Side-chain edits to a minibinder against a cyanobacterial histidine kinase

The starting design was an 86-residue minibinder that laid two helices across a mostly helical surface of a histidine kinase from Cyanophyceae. The target sequence may represent one domain of that protein.

Target sequence: MEVGAKRIQQIVQSLRIFSRMDVSEVKAVNLHEGIDSTLMILQNRLKEQPHRCAIQVVKKYDLLPLVECYPGQLNQVFMNLVSNAIDALEEALDRVDSKPETAEPAHSYQPTIELRTQLTGDRFVTISVSDNGSGMSEKTQQQVFNPFFTTKSVGKGTGMGLSISYQIIAEKHGGSLTCSSTPGQGTVFLVGIPLRQAAAHG

Starting design: QDDDDDDEFDELEEELADEASEDFFKEMFDSQKDFHKLRKNRDDADDDDEEATFEQFNQKFLQILLKYLKRVERLEAAHQRRRRRQ

A model of the two together, with the target as the first chain:
Amino acid sequence: MEVGAKRIQQIVQSLRIFSRMDVSEVKAVNLHEGIDSTLMILQNRLKEQPHRCAIQVVKKYDLLPLVECYPGQLNQVFMNLVSNAIDALEEALDRVDSKPETAEPAHSYQPTIELRTQLTGDRFVTISVSDNGSGMSEKTQQQVFNPFFTTKSVGKGTGMGLSISYQIIAEKHGGSLTCSSTPGQGTVFLVGIPLRQAAAHG
Amino acid sequence: QDDDDDDEFDELEEELADEASEDFFKEMFDSQKDFHKLRKNRDDADDDDEEATFEQFNQKFLQILLKYLKRVERLEAAHQRRRRRQ
Repeated sequence: MEVGAKRIQQIVQSLRIFSRMDVSEVKAVNLHEGIDSTLMILQNRLKEQPHRCAIQVVKKYDLLPLVECYPGQLNQVFMNLVSNAIDALEEALDRVDSKPETAEPAHSYQPTIELRTQLTGDRFVTISVSDNGSGMSEKTQQQVFNPFFTTKSVGKGTGMGLSISYQIIAEKHGGSLTCSSTPGQGTVFLVGIPLRQAAAHG
Repeated sequence: QDDDDDDEFDELEEELADEASEDFFKEMFDSQKDFHKLRKNRDDADDDDEEATFEQFNQKFLQILLKYLKRVERLEAAHQRRRRRQ
């Protein structure tokens, strides 16, 4: 039983993948390796906790060609989006605990993150990060990527990583980052990036 | 079958790895907060200044990752030394 040693080795391997990436160099990469490394680095927040069940991760990976990107920047986006999903799921779990009136079988809620990748239109890769967490009001959704919008709530990431992720995707990769959310039902963040990056300046 | 020995070392290694992970995410969030404060406090910065600030932020993120990597590599090395002495 070498669970701890195997996990540590997997974390080291994932971090070495990240650390070999130059933040200023475009490379053609296996996108799924970046996503899987991100999930390994986040496993401490995904696993069962003393006060919270484990978060289920569902992967629906399409067959993808290599994708040209700044891999360190893109992996930061994945980390921010998955962290945000975890926060939303933890918030949803807190609300379930706050409604004891129907405490008999609340076992139907399984906190879940779905990661889906698709080749779209032969020129774009689409990555979606979905959760069945607390969701967002329409007002919050309209401001979620605004770097100057913060909630007054303290203690957790308040979407600061989302404005950074938007900058990486839209400005550095020529892509799109959008959000679809329904309060109480969850959130989907949809990343679209082209398969190829233009040379610097053009 | 000797689960108590394996569980003891695995549990300690897991606690240290969890601590390293918690410190990494704290530093990451702090770095994001610092970056946003710089953006909120900048008055009429031009595009070149904004690009340089964003590049510095990305380099800081890599530094935080490398710090986490080194910390976990030390745990791996210590585990391997313990196994050789058994």

In the middle of the interface, binder F24, F25, M28 and F61 gathered around target M79. To one side, binder L65, Y68, L69 and V72 followed the target helix bearing V12, L15 and F18. To the other, binder F35, F54 and F57 covered the stretch from target I164 to K172. All structures and binding effects here were computed, and experiments might show something different.

Each round edited the best design so far, called the parent, and was compared with it. Residues belong to the binder unless labelled as the target's.

1. E14N, A17P, Q32D and R39K together were predicted to diminish binding greatly. In the parent, E14, A17 and R39 rested on target G4, I8 and P147, respectively, and Q32 hydrogen-bonded to target N80. The variant could not be placed reliably, so its contacts are unknown. Proline may have disrupted the first helix, and the shorter, charged aspartate may have suited the site beside target I164 poorly.

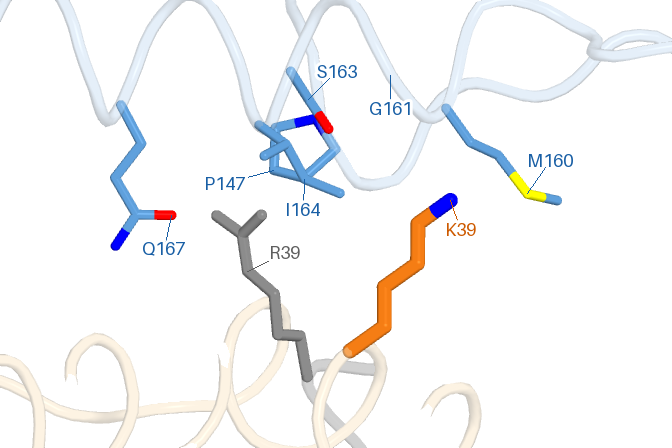
R39K is shown near target P147, M160 and Q167, with the variant laid onto the parent's pose (old side chain gray, new one orange, target residues blue). Here and below, any dashes link polar atoms that lie close in one sampled model; some don't hold up in repeat predictions, and the text doesn't count them.

2. With D6V and F61H, predicted affinity fell sharply. D6 had only grazed target M1, whereas F61 had packed against target Q76 and M79. No dependable pose emerged. The likelier cause was the smaller, more polar histidine at a central position, although the edits were not tested separately.

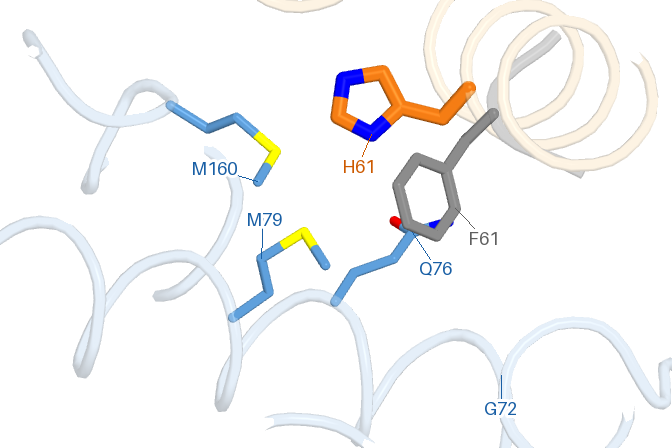
F61H is shown with target G72, Q76, M79 and M160.

3. The combination of E13R, D18E, F24L and E76D was predicted to be strongly deleterious. D18 had formed salt bridges with target R7 and K47, F24 had lain against target M79, E76 had met target Q9, and E13 had skimmed target I8. The variant's placement was uncertain, leaving no way to tell whether altered charge, reach or packing mattered most.

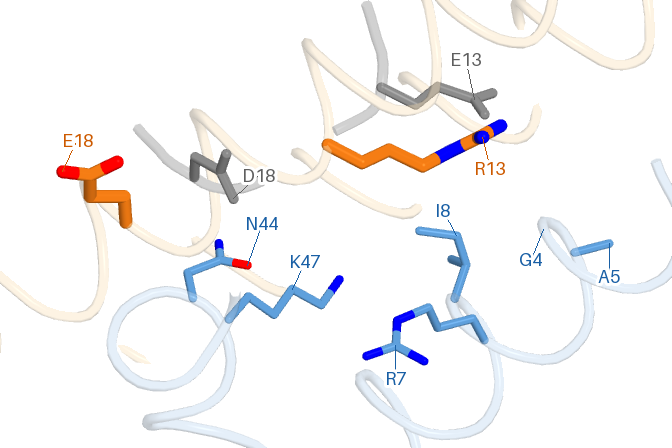
E13R and D18E are shown with target R7, I8, N44 and K47.

4. F29Q and E55A left predicted affinity about the same. Position 29 traded a faint contact with target R45 for one with target G157, and position 55 lost its light touch on target S24. Neither original side chain appeared to contribute much, and the parent was retained.

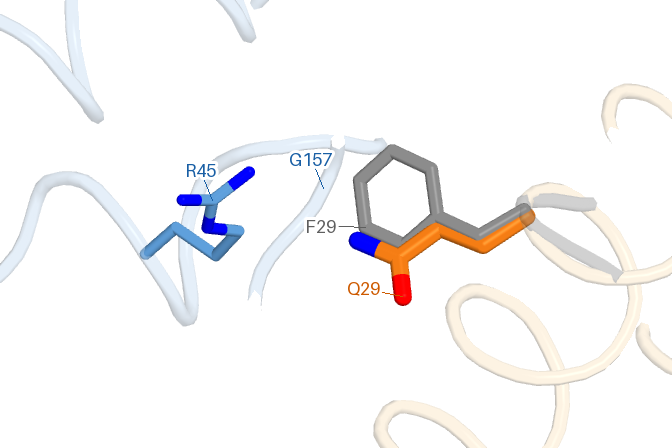
F29Q is shown with target R45 and G157.

5. After Q59L and L69V, the modelled interaction got much weaker. L69 had spanned target V12, L15 and R16, but valine reached only target L15, and binder E73 stopped packing against target V12. Position 59 gave up just a marginal contact with target V23. The loss therefore probably came from valine, which is shorter than leucine and less favorable in a helix.

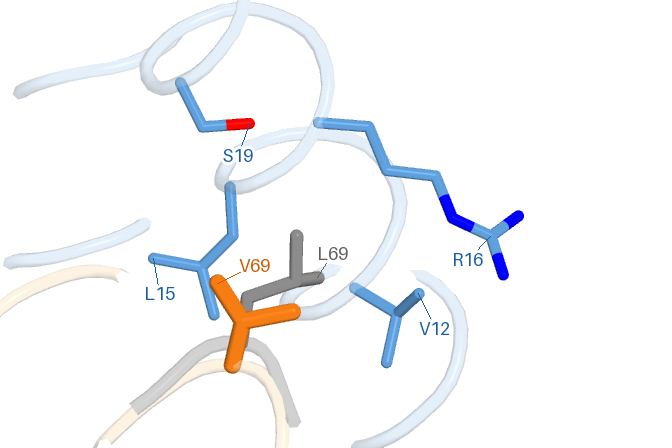
L69V is shown with target V12, L15, R16 and S19.

6. Predicted affinity was far lower with D10E, D18E, K40N and Y68F. E18 kept the salt bridge to target K47 but no longer engaged target R7 or N44. N40 and F68 preserved the contacts with target F148 and L15, respectively, and position 10 stayed peripheral. These modest shifts did not clearly explain so large a drop.

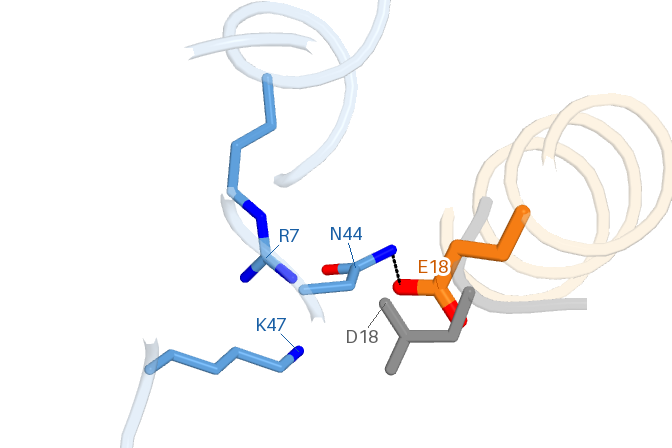
D18E is shown with target R7, N44 and K47.

7. D6I, F61N, V72S and L75Y were predicted to diminish binding severely. The parent had placed F61 against target Q76 and M79 and V72 against target V12, while D6 and L75 hardly reached the target. The variant had no reliable pose. Exchanging two hydrophobic interface residues for small polar ones plausibly left the target's nonpolar surface poorly covered.

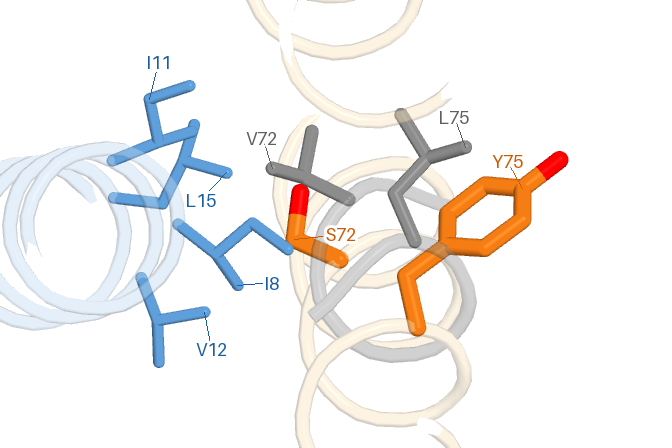
V72S and L75Y are shown with target I8, I11, V12 and L15.

8. The pair D18N and F61Y was predicted to be roughly neutral and was not carried forward. Y61 still lay against target Q76, although both it and M28 lost contact with target M79, and V72 gained target I8. N18 made neither of the former salt bridges, which suggested that they were dispensable. Read alongside rounds 2 and 7, the result implied that position 61 preferred a large aromatic ring.

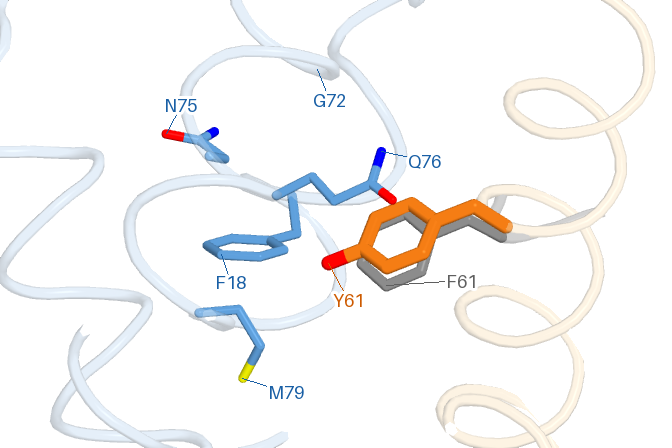
F61Y is shown with target F18, Q76 and M79.

9. With F35L, R39V, L69M and L75M, predicted affinity fell steeply. L35, V39 and M75 added packing against target M160, F148 and I8, respectively. However, M69 held only target L15, Q32 lost its hydrogen bond to target N80 and its contact with target I164, and M28 left target M79. The added contacts apparently did not compensate. Methionine lost the same partners as valine had, hinting that leucine's shape mattered at position 69.

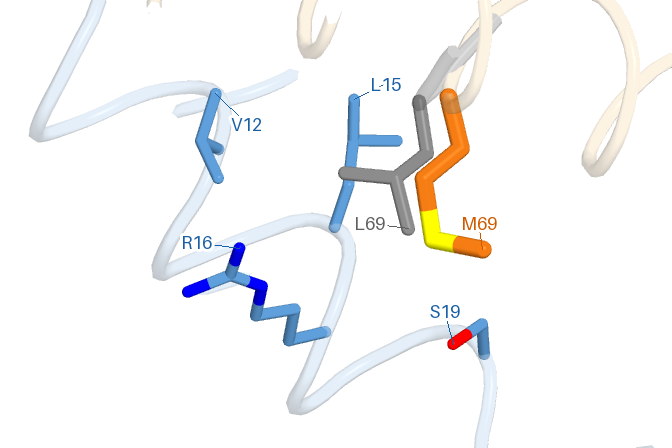
L69M is shown with target V12, L15, R16 and S19.

10. F54H and E76K made the modelled interaction far weaker. F54 had nestled among target Q167, I168 and K172, and E76 had rested on target Q9. The new contacts could not be established. Histidine offers less nonpolar surface than phenylalanine, and lysine reversed a charge facing a target helix that carries arginines, so either edit could have been responsible.

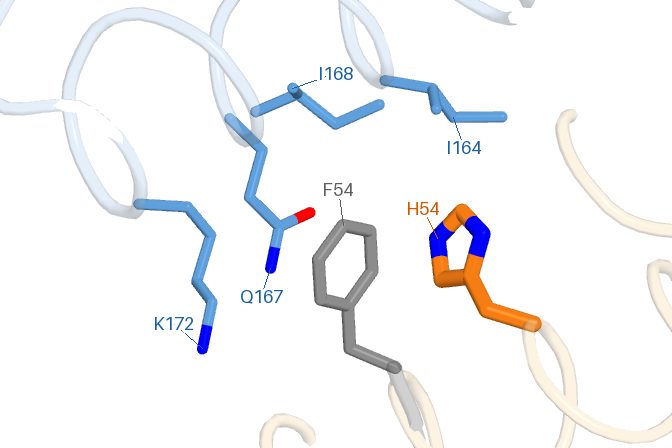
F54H is shown with target I164, Q167, I168 and K172, with the variant laid onto the parent's pose.

11. F35L combined with Y68E was predicted to be highly deleterious. F35 had covered target I164 and Y68 had covered target L15, and the variant found no well-defined position. A carboxylate beside a leucine would be costly to bury, but F35L had also been present in round 9 and may have shared the blame.

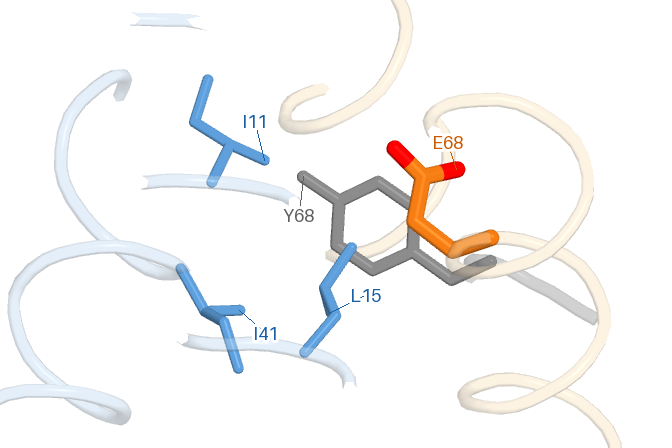
Y68E is shown with target I11, L15 and I41.

12. F35Y and L65I were predicted to boost binding, and this variant became the parent. Y35 kept the contact with target I164 while adding packing and a hydrogen bond to target Q167, as suits a ring tipped with a hydroxyl. I65 touched target L15, F18 and S19, where leucine had met only target F18. Either edit may have supplied the gain, which came despite D18 losing its bridge to target R7 and F25 leaving target M79.

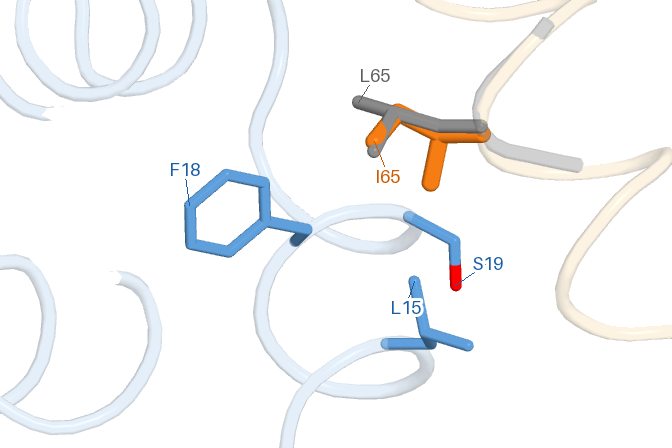
L65I is shown with target L15, F18 and S19.

13. F57G and N58M gave lower predicted affinity than the new parent. F57 had packed against target Q76 and I164, which glycine scarcely reached. M58 met target Q73 in place of asparagine's contact with target V23 and hydrogen bond to target Q76. Q32, Y35 and E76 also lost some packing. Removing the ring probably left a gap, and glycine may have loosened the helix.

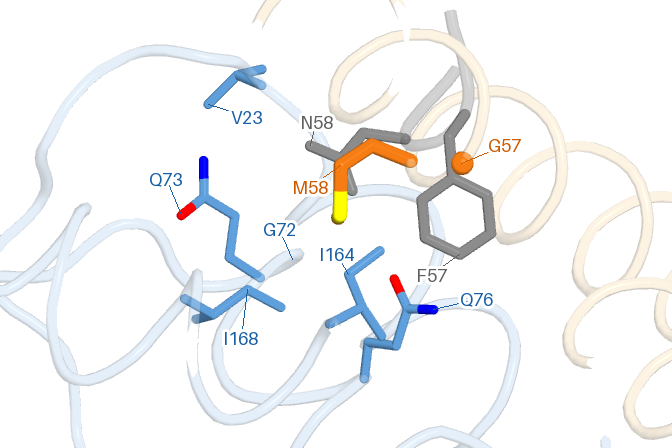
N58M and F57G are shown with target V23, Q73, Q76 and I164.

14. The modelled interaction got weaker with F29G and F54L. In this parent, F29 lay against target G157 and M160, and glycine kept neither contact. L54 retained target Q167 and K172 but lost target Q73 and I168, while the salt bridge from E51 to target K172 disappeared. As in round 10, the result was consistent with a need for phenylalanine's broad face at position 54, though glycine may also have contributed.

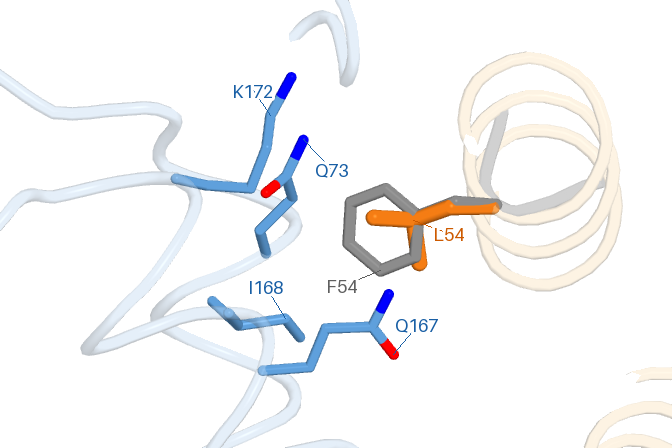
F54L is shown with target Q73, Q167, I168 and K172.

15. D5N and D18I were predicted to be about neutral, so the parent stayed. Position 5 made no lasting contact in either form, and I18 gave up faint contacts with target N44 and K47. Elsewhere, F25 and Y68 gained packing while R39 and N58 lost hydrogen bonds. A negative charge at position 18 again seemed unnecessary, making the lost salt bridge an unlikely explanation for round 6.

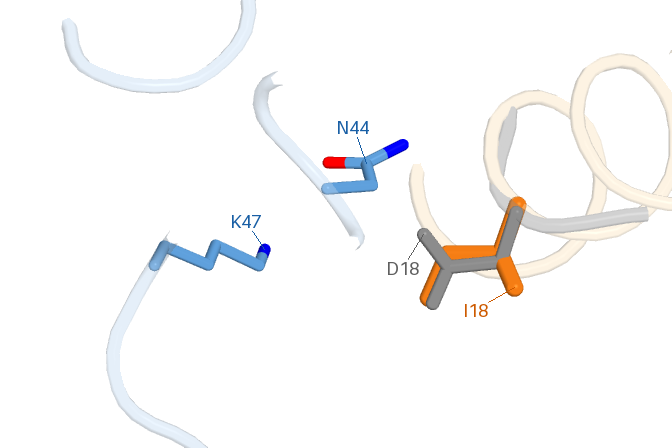
D18I is shown with target N44 and K47.

16. With K33A, H36L, D46P and Y68M, predicted affinity rose, and all four edits passed into the parent. H36 had packed against target P147 and M160 and hydrogen-bonded to the backbone of the former, whereas L36 lay against target M160 and I164. A33 still touched target M160, M68 reached target I41 as well as L15, and P46 sat in the binder's loop without a steady target contact. S21 also gained a hydrogen bond to the backbone of target I41, and D18 regained target R7. Better matching of nonpolar surfaces was a plausible reason, but no edit was isolated.

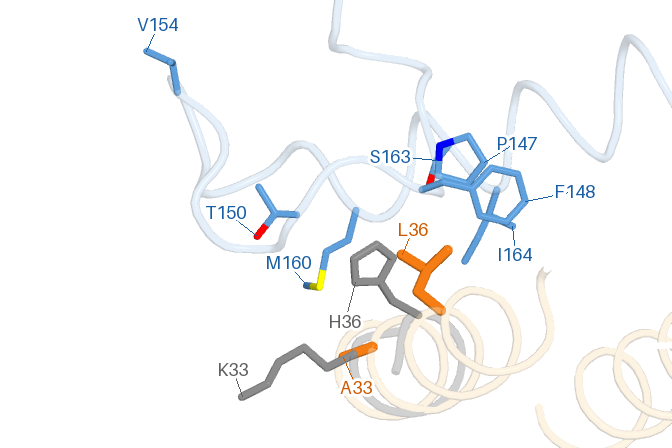
H36L and K33A are shown with target P147, M160 and I164.

17. D10M and E55L were predicted to diminish binding greatly. In the parent, D10 had only brushed target M1 and G4, and E55 had been just as loosely associated with target V23 and S24. The variant could not be positioned with confidence, and such slight contacts did not account for the loss.

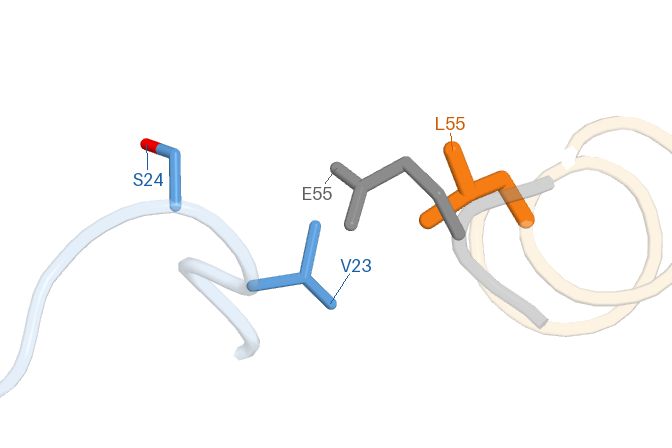
E55L is shown with target V23 and S24.

18. Predicted affinity was essentially unchanged by D10M, E22R, K40E and E55Q, which were not kept. M10 had no steady partner, R22 and Q55 remained at the fringe, and E40 settled against target F148. Because D10M was tolerated here, E55L became the likelier cause of the drop in round 17. Alanine and glutamine had both been accepted at position 55, so the difficulty seemed to lie with leucine itself more than with the lost charge.

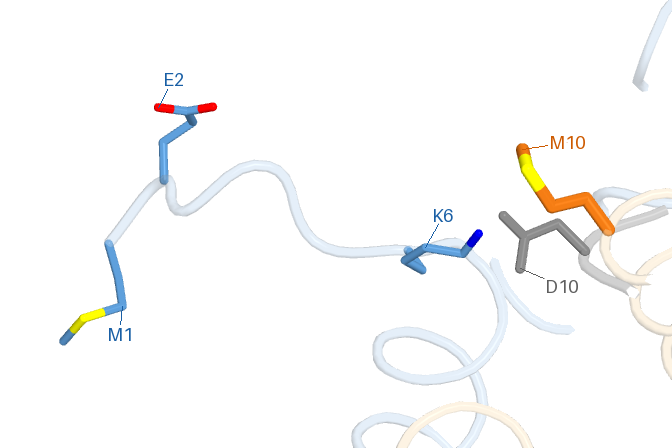
D10M is shown with target M1, E2 and K6.

The best design overall came from round 16 and carried K33A, F35Y, H36L, D46P, L65I and Y68M. Its predicted affinity was far higher than that of the starting design, and its interface was modelled with confidence.

Final design: QDDDDDDEFDELEEELADEASEDFFKEMFDSQADYLKLRKNRDDAPDDDEEATFEQFNQKFLQIILKMLKRVERLEAAHQRRRRRQ

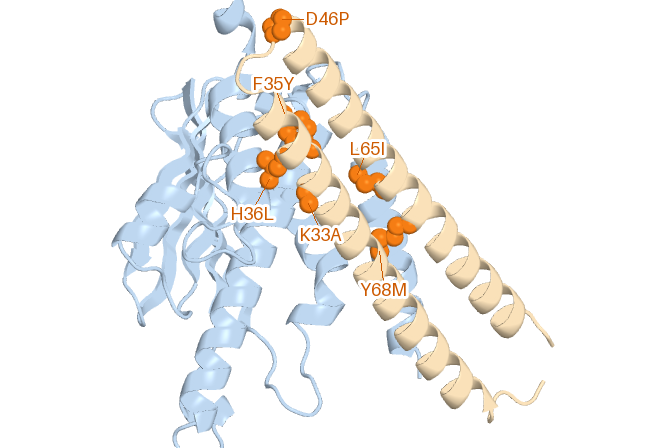
The whole final complex is shown with the target in pale blue, the binder in pale orange and the side chains that differ from the start as orange spheres.

For this target, the predictions favored a continuous hydrophobic face with aromatic anchors: phenylalanine at position 54 against target I168, phenylalanine at 57 against target Q76 and I164, and phenylalanine or tyrosine at 61 beside target Q76. F24, F25 and M28 completed the cover over target M79. Leucine was preferred at 69, spanning target V12, L15 and R16. The edits predicted to be beneficial, judged only in groups, supplied tyrosine at 35 to hydrogen-bond with target Q167, alanine at 33 and leucine at 36 against target M160, isoleucine at 65 against target F18, and methionine at 68 between target L15 and I41. Polar support came from Q32 with target N80, E51 with target K172 and E73 with target R16, whereas the charge at 18 appeared optional.

The predictions disfavored variants with smaller or more polar replacements for the anchors at 54 and 57, histidine or asparagine at 61, valine or methionine at 69, leucine at 35 or 55, glutamate at 18 or 68, or proline or glycine within the helices. Each of these came with other edits, so they are cautions inferred from combinations.